# Side-chain replacements in a minibinder against Csal_2524

The target was the nucleotide-binding protein Csal_2524 from *Chromohalobacter salexigens*.

Target sequence: MPSFDIVSEFDKHEASNAVDQANREIQTRFDFRGVTASFTLEGETVTLEAEVDFQLKQMLDVLRNKLIARGIDARCMDIKEPVTSGVRAHQEVVLKQGLEQPECKDIVKRLKEAKLKVQAQIQGDKVRVTGKKRDELQQAIALLKSDAGPELALQYTNFRD

Starting binder, the initial reference: GPKTVEEQIADFAGFIAGYKDFRAERKKYPSGRNALSPRVRALVERQLRRFRRRLAELRRMLQ

Folding the sequences together gives this model.
Amino acid sequence: MPSFDIVSEFDKHEASNAVDQANREIQTRFDFRGVTASFTLEGETVTLEAEVDFQLKQMLDVLRNKLIARGIDARCMDIKEPVTSGVRAHQEVVLKQGLEQPECKDIVKRLKEAKLKVQAQIQGDKVRVTGKKRDELQQAIALLKSDAGPELALQYTNFRD
Amino acid sequence: GPKTVEEQIADFAGFIAGYKDFRAERKKYPSGRNALSPRVRALVERQLRRFRRRLAELRRMLQ
């Protein structure tokens, strides 16, 4: 039976490249000249550091744009609340890798409620979708990409006949 | 490609508006970490002076 996987993944090397590009932009922008500011990627967490929280907002836009330019869907960004302490401000952005259980369950529920002729099975951090025809699989993808779809960074992979 | 002078003018107008709004928001708090401390005020005023100077330079380039 035809099938595919729904995943939420990003390329770690492209994320590192995006962070490097974000740092280079901050080093050249006139509005950051003389400002102590940086992006640091460790694991899947990007830490933004600046002098005031307003600067963190500007840096977030830079990071988002560099991620998008590298093919990383910004919906994978889990943006934490900024923290200010005396003379510094920082903010963590977690780049979500893999689907969490509530996200998988939401995808399954959406497919079931749309009464699409597919079966969806949660497999760890992904959802496998199976149907009799390729058209049924494409209808599932169209739903998830539509305005009625979830606000998730989804990819559709591992197509099988 | 490189930004035009007009695009740079728009950027600096945006930077100015952003810092002015930030300052105004901070002025709403009489004290605490969200208030407009002397250090934050000095930082904002320094940035606004730099941006306004650059914006004037860019506008002269269009004349």

All structures and binding outcomes described here were predicted computationally, and none was measured.

## Phe15Gln and Arg26Lys

In the binder's first helix, Phe15 rested against target Asp31, and Arg26 formed a salt bridge with target Asp53. In the Phe15Gln/Arg26Lys variant, predicted recognition of the target was poorer. Lys26 kept the bridge, while Gln15 hydrogen-bonded to target Asp31 and Gln58. These polar bonds may not have repaid the loss of aromatic packing, although the replacements were not separated.

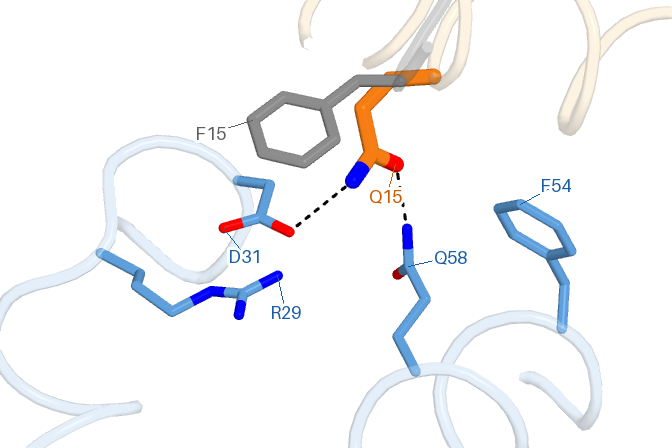
Phe15Gln near target Arg29, Asp31, Phe54 and Gln58, with the old side chain gray, the new orange and target residues blue. Only one of the repeated predictions is pictured each time, with dashes for its possible hydrogen bonds; the text goes by what most predictions agree on, which may be fewer bonds.

## Phe22Tyr, Ser37Thr and Arg50Ile

Binder Phe22 lay against target Val52 and Phe54, and loop residue Ser37 had no stable partner. Arg50, in the second helix, bonded to the backbone of target Arg33, close to its like charge. With Phe22Tyr, Ser37Thr and Arg50Ile, predicted binding improved greatly, and this variant became the reference.

Tyr22 retained the ring contacts and added packing and a hydrogen bond to target Asp53. Ile50 lay against target Arg33, and binder Arg46 gained a bond to the backbone of target Gly34. Both the new hydroxyl and relief of charge repulsion may have contributed.

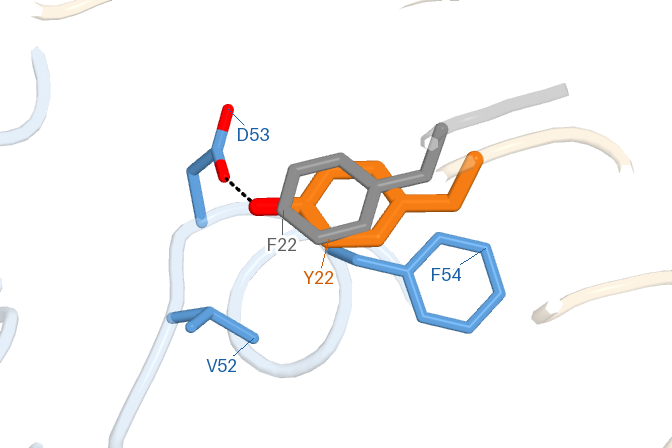
Phe22Tyr beside target Val52, Asp53 and Phe54.

## Phe12Val, Phe15Trp and Ile50Arg

Binder Phe12 and Phe15 shared target Phe30, with Phe15 also touching target Asp31, while Ile50 met target Arg33. The Phe12Val/Phe15Trp/Ile50Arg variant was expected to bind about as tightly as the reference and was not retained. Val12 lost contact, Trp15 kept both partners, and Arg50 bonded to the backbone of target Phe30. Binder Phe51 and Arg54 also settled against that residue, perhaps offsetting the losses.

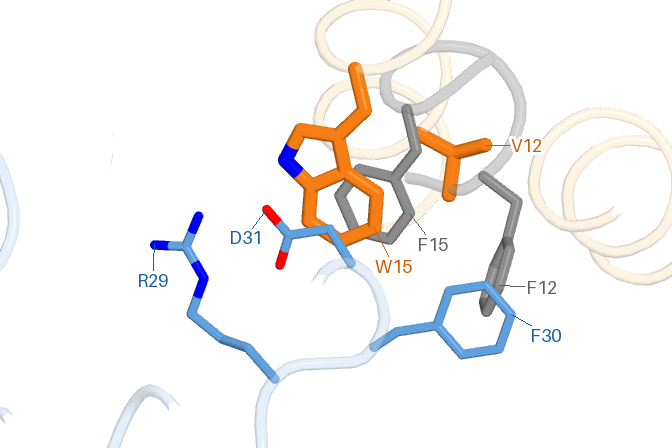
Phe15Trp and Phe12Val near target Arg29, Phe30 and Asp31.

## Tyr22Leu and Arg46Leu

Binder Tyr22 covered target Val52, Asp53 and Phe54, while Arg46 engaged the target's Gly34 backbone and Glu51 carboxylate. In the Tyr22Leu/Arg46Leu variant, modelled recognition was far poorer. No reliable arrangement of the complex emerged, but leucine's inability to form either residue's side-chain polar bonds offered a plausible explanation.

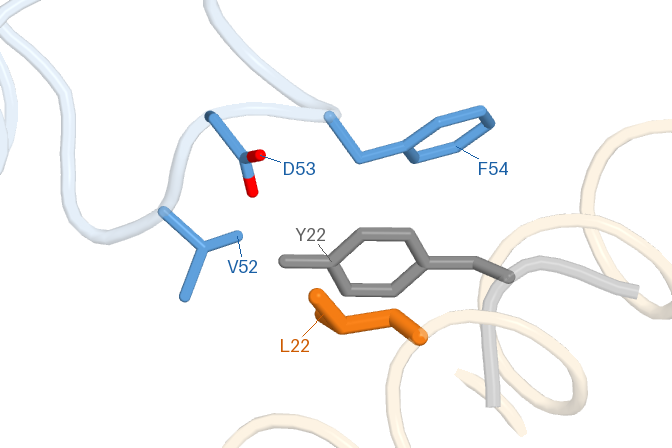
Tyr22Leu with target Val52, Asp53 and Phe54.

## Phe15Tyr and Leu43Tyr

Binder Phe15 contacted target Phe30 and Asp31, and Leu43, in the second helix, sat against target Glu51 and Val52. With tyrosine at both positions, computed binding weakened sharply. The binder could not be placed with confidence. Crowding at position 43 was one possibility, though an effect of the hydroxyl at 15 could not be excluded.

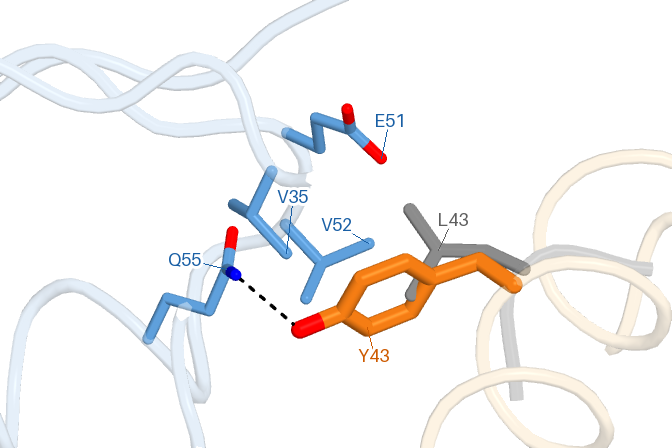
Leu43Tyr among target Val35, Glu51, Val52 and Gln55.

## Leu43Val and Arg53Ala

Binder Leu43, adjoining target Glu51 and Val52, became valine, and Arg53, which had no lasting contact, became alanine. This variant was predicted to bind slightly more tightly and became the reference. Val43 kept both partners, so a smaller aliphatic group apparently sufficed, but the contacts did not explain the gain.

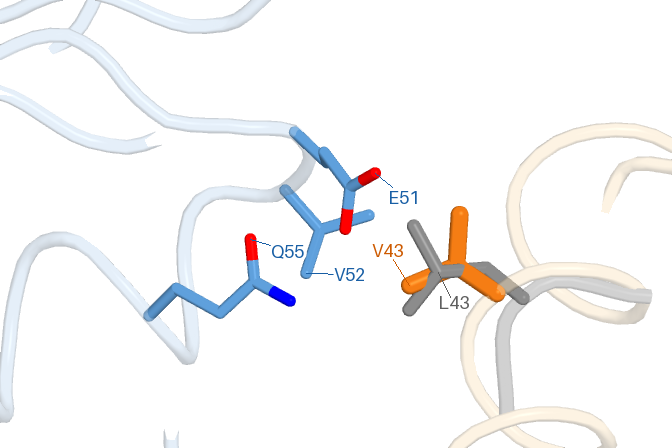
Leu43Val beside target Glu51, Val52 and Gln55.

## Phe12Tyr, Lys20Arg and Arg52Gln

Binder Phe12 touched target Phe30, whereas Lys20 and Arg52 had no regular partners. In the Phe12Tyr/Lys20Arg/Arg52Gln variant, predicted recognition was essentially unchanged, and the reference stood. Tyr12 preserved the ring contact, suggesting that its hydroxyl added little.

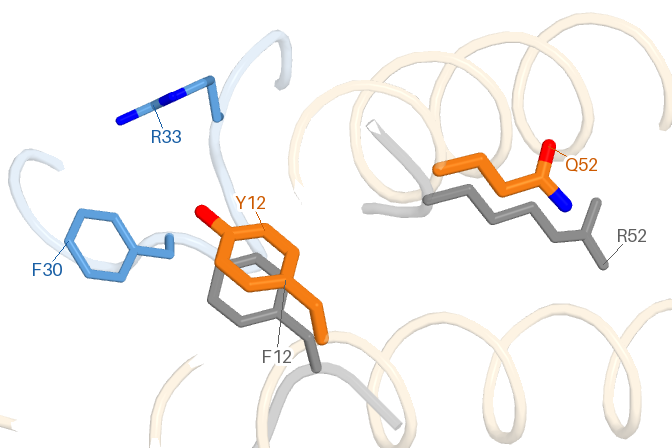
Phe12Tyr and Arg52Gln with target Phe30 and Arg33.

## Arg26Asn and Arg46Lys

Binder Arg26 paired with target Asp53, and Arg46 with target Glu51 and the Gly34 backbone. With Arg26Asn and Arg46Lys, modelled binding weakened slightly. Lys46 maintained both interactions, but neutral Asn26 lost its partner, making the missing salt bridge the likelier cause. New bonds from the binder's own Arg33 to target Glu81, Pro82 and Thr84 may have softened the loss.

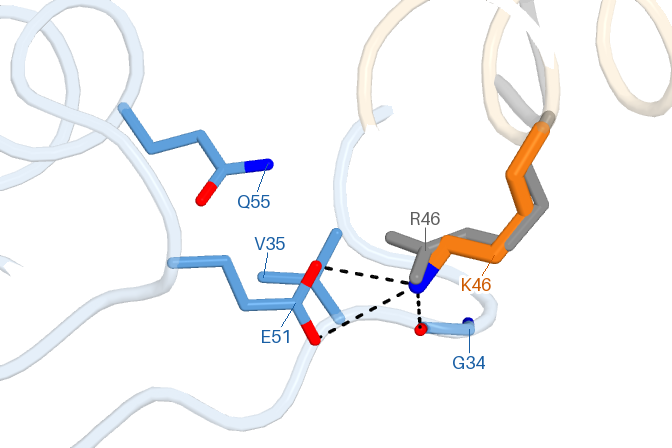
Arg46Lys near target Gly34, Val35, Glu51 and Gln55.

## Gly18Met and Val43Phe

Binder Gly18, in the first helix, grazed target Phe54, and Val43 rested on target Glu51 and Val52. The Gly18Met/Val43Phe variant was expected to bind far less tightly than the reference. It yielded no dependable model of the complex. Both replacements added bulk, which may have held the helices away from the target.

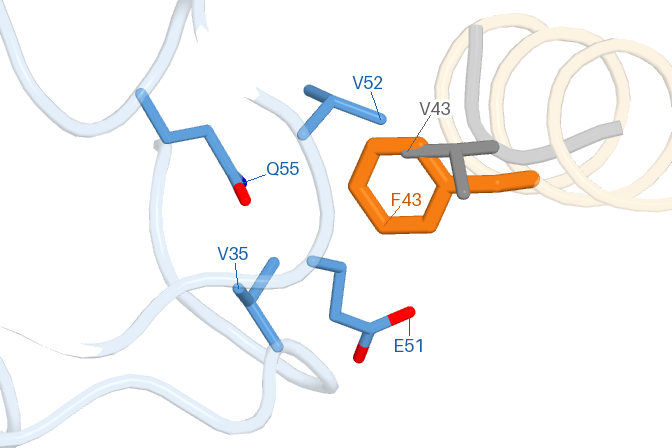
Val43Phe among target Val35, Glu51, Val52 and Gln55.

## Phe12Tyr, Arg33Pro and Arg52Glu

Of binder Phe12, Arg33 and Arg52, only the first had a consistent partner, target Phe30. In the Phe12Tyr/Arg33Pro/Arg52Glu variant, computed recognition was intact but no better, and the reference remained. Tyr12 again kept the contact, while the loop proline and the reversed charge stayed unengaged, which probably explained their tolerance.

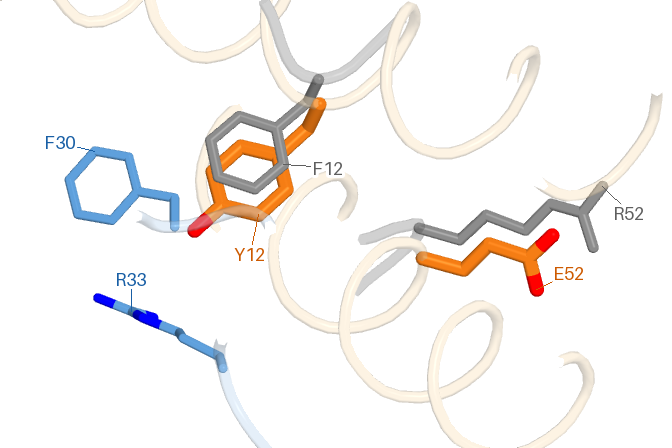
Phe12Tyr and Arg52Glu with target Phe30 and Arg33.

## Phe15Asn and Arg39Thr

Binder Phe15 leaned on target Asp31, while Arg39, in the second helix, hydrogen-bonded to the target backbone at Glu51, Gly86 and Val87. With Phe15Asn and Arg39Thr, predicted binding weakened. Asn15 only brushed target Asp31 and Gln58, and Thr39 retained just the packing against target Val87. Both shorter side chains probably lacked the necessary reach, though their shares of the loss were unresolved.

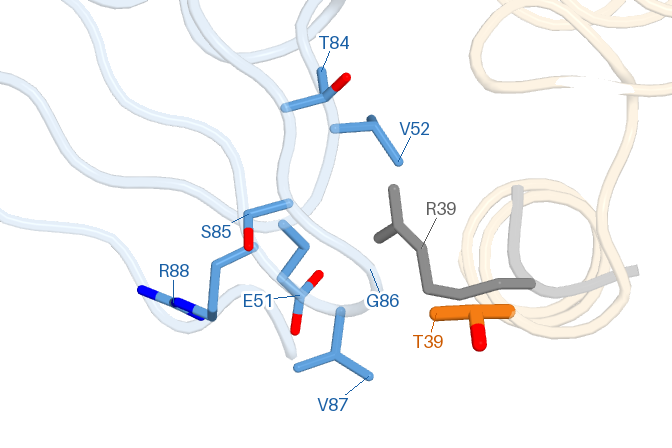
Arg39Thr near target Glu51, Val52 and Thr84 through Arg88.

## Lys28Arg and Ala35Tyr

Neither Lys28, in the binder's first helix, nor Ala35, in its loop, engaged the target persistently. The Lys28Arg/Ala35Tyr variant was predicted to bind about as tightly as the reference and was set aside. Neither new residue found a partner, consistent with positions outside the interface.

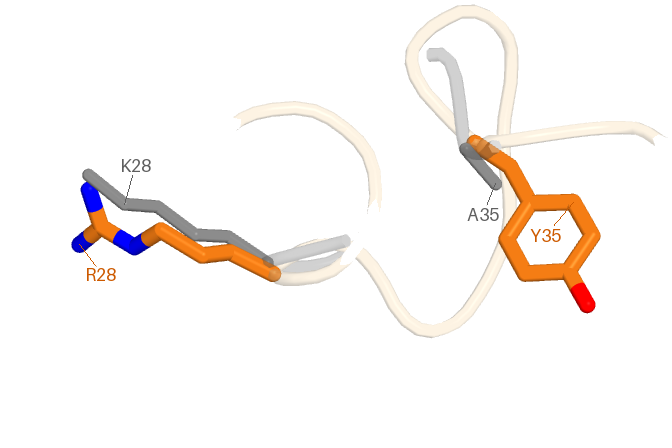
Lys28Arg and Ala35Tyr, with no target residue near enough to draw.

## Gly18Leu and Arg54Leu

Binder Gly18 scarcely reached target Phe54, and binder Arg54 lacked a stable contact in this reference. In the Gly18Leu/Arg54Leu variant, modelled recognition was poorer. Leu18 pressed against target Phe54 and Leu54 skimmed target Arg33, but binder Tyr22 lost its packing against target Asp53. Bulk at 18 may therefore have disturbed a useful neighbour.

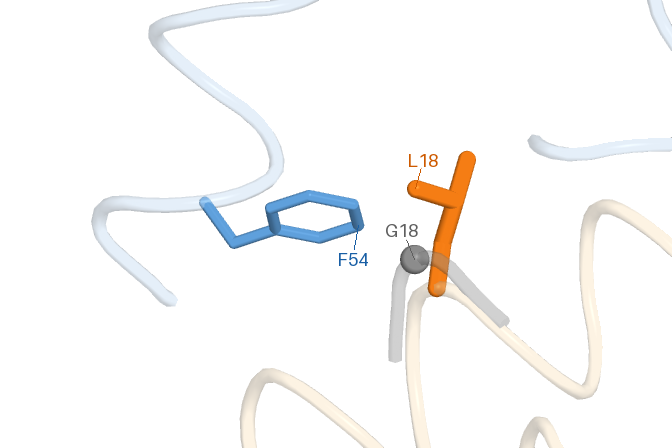
Gly18Leu beside target Phe54.

## Val43Arg and Phe51His

In the binder's second helix, Val43 met target Glu51 and Val52, and Phe51 met target Asp31. With Val43Arg and Phe51His, computed binding weakened greatly. His51 kept its partner, while Arg43 formed a salt bridge with target Glu51 but left Val52, and binder Arg39 lost its backbone hydrogen bonds. The long cation may have displaced or repelled Arg39, costing more than the new bridge returned.

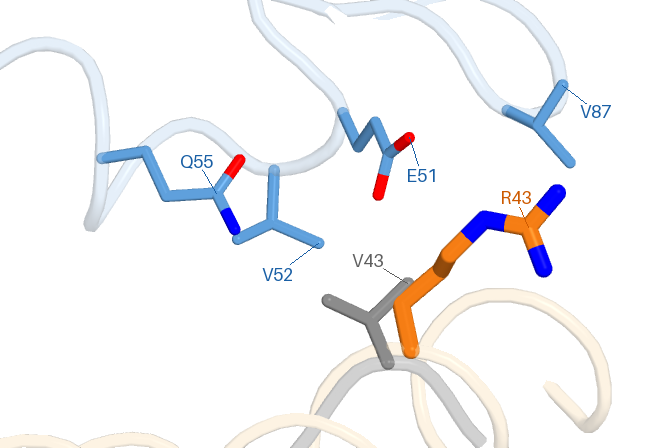
Val43Arg among target Glu51, Val52, Gln55 and Val87.

## Phe12Val and Lys27Glu

In the binder's first helix, Phe12 lay against target Phe30, and Lys27 had no settled partner. The Phe12Val/Lys27Glu variant was expected to bind slightly more tightly and became the reference. Val12 made only glancing contact with target Phe30, and Glu27 remained unengaged. The ring thus seemed dispensable, but the contacts left the gain unexplained.

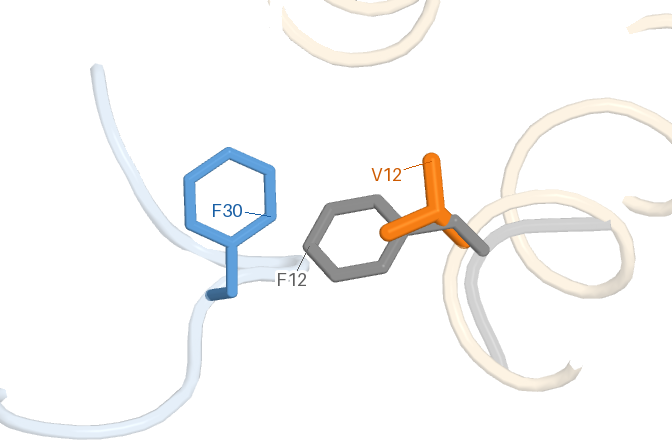
Phe12Val beside target Phe30.

## Gln8Leu and Val43Ala

Binder Gln8, in the first helix, made no sustained contact, while Val43 adjoined target Glu51 and Val52. In the Gln8Leu/Val43Ala variant, predicted recognition was about the same, and the reference was kept. Leu8 found no partner and Ala43 hardly reached either target residue, suggesting that position 43 tolerated lost volume better than added volume.

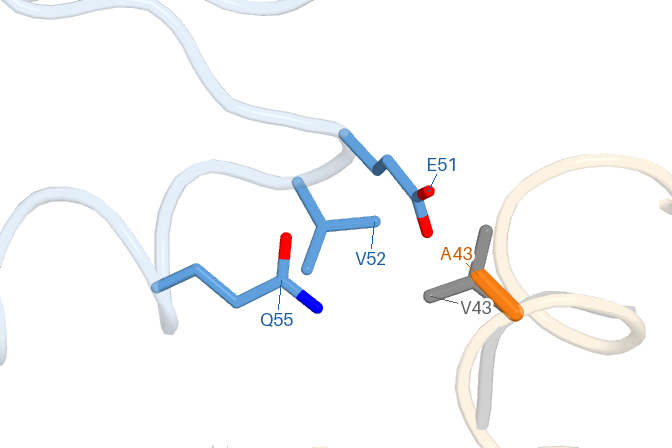
Val43Ala near target Glu51, Val52 and Gln55.

## The accumulated replacements

The best design carried Phe12Val, Phe22Tyr, Lys27Glu, Ser37Thr, Leu43Val, Arg50Ile and Arg53Ala. Its interface was modelled with confidence, and its predicted binding was far better than that of the starting binder.

Final sequence: GPKTVEEQIADVAGFIAGYKDYRAEREKYPSGRNALTPRVRAVVERQLRIFRARLAELRRMLQ

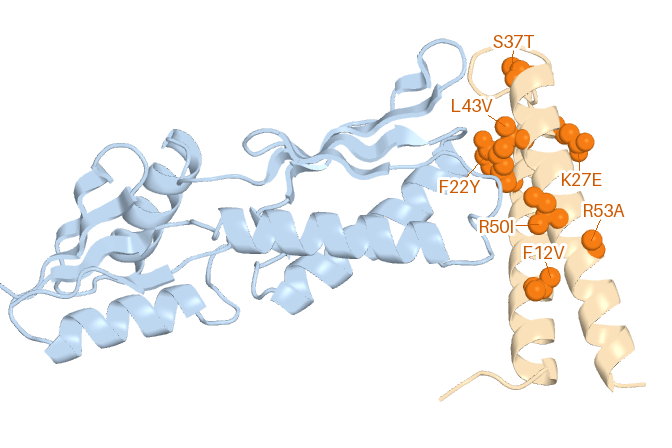
The final complex, with the target pale blue, the binder pale orange and side chains that differ from the start as orange spheres.

Although replacements were always assessed in groups, the predictions favored a consistent pattern. Aromatic residues carried the binder's first helix: Phe15 against target Phe30 and Asp31, and Tyr19 and Tyr22 against target Phe54, with hydrogen bonds to target Gln55 and Asp53, respectively. On the second helix, compact aliphatic Val40 and Val43 suited target Val52, while Ile50, Phe51 and Arg54 gathered around target Phe30. Long polar side chains completed the interface, with cations at 26 and 46 for target Asp53 and Glu51, and Arg39 and Gln47 for the target backbone.

The predictions disfavored variants with an aromatic residue or arginine at binder position 43, bulk at 18, small polar residues at 15, 26 or 39, or leucines at both 22 and 46. They favored keeping 18 and 43 small and preserving the aromatic packing and polar bonds around them.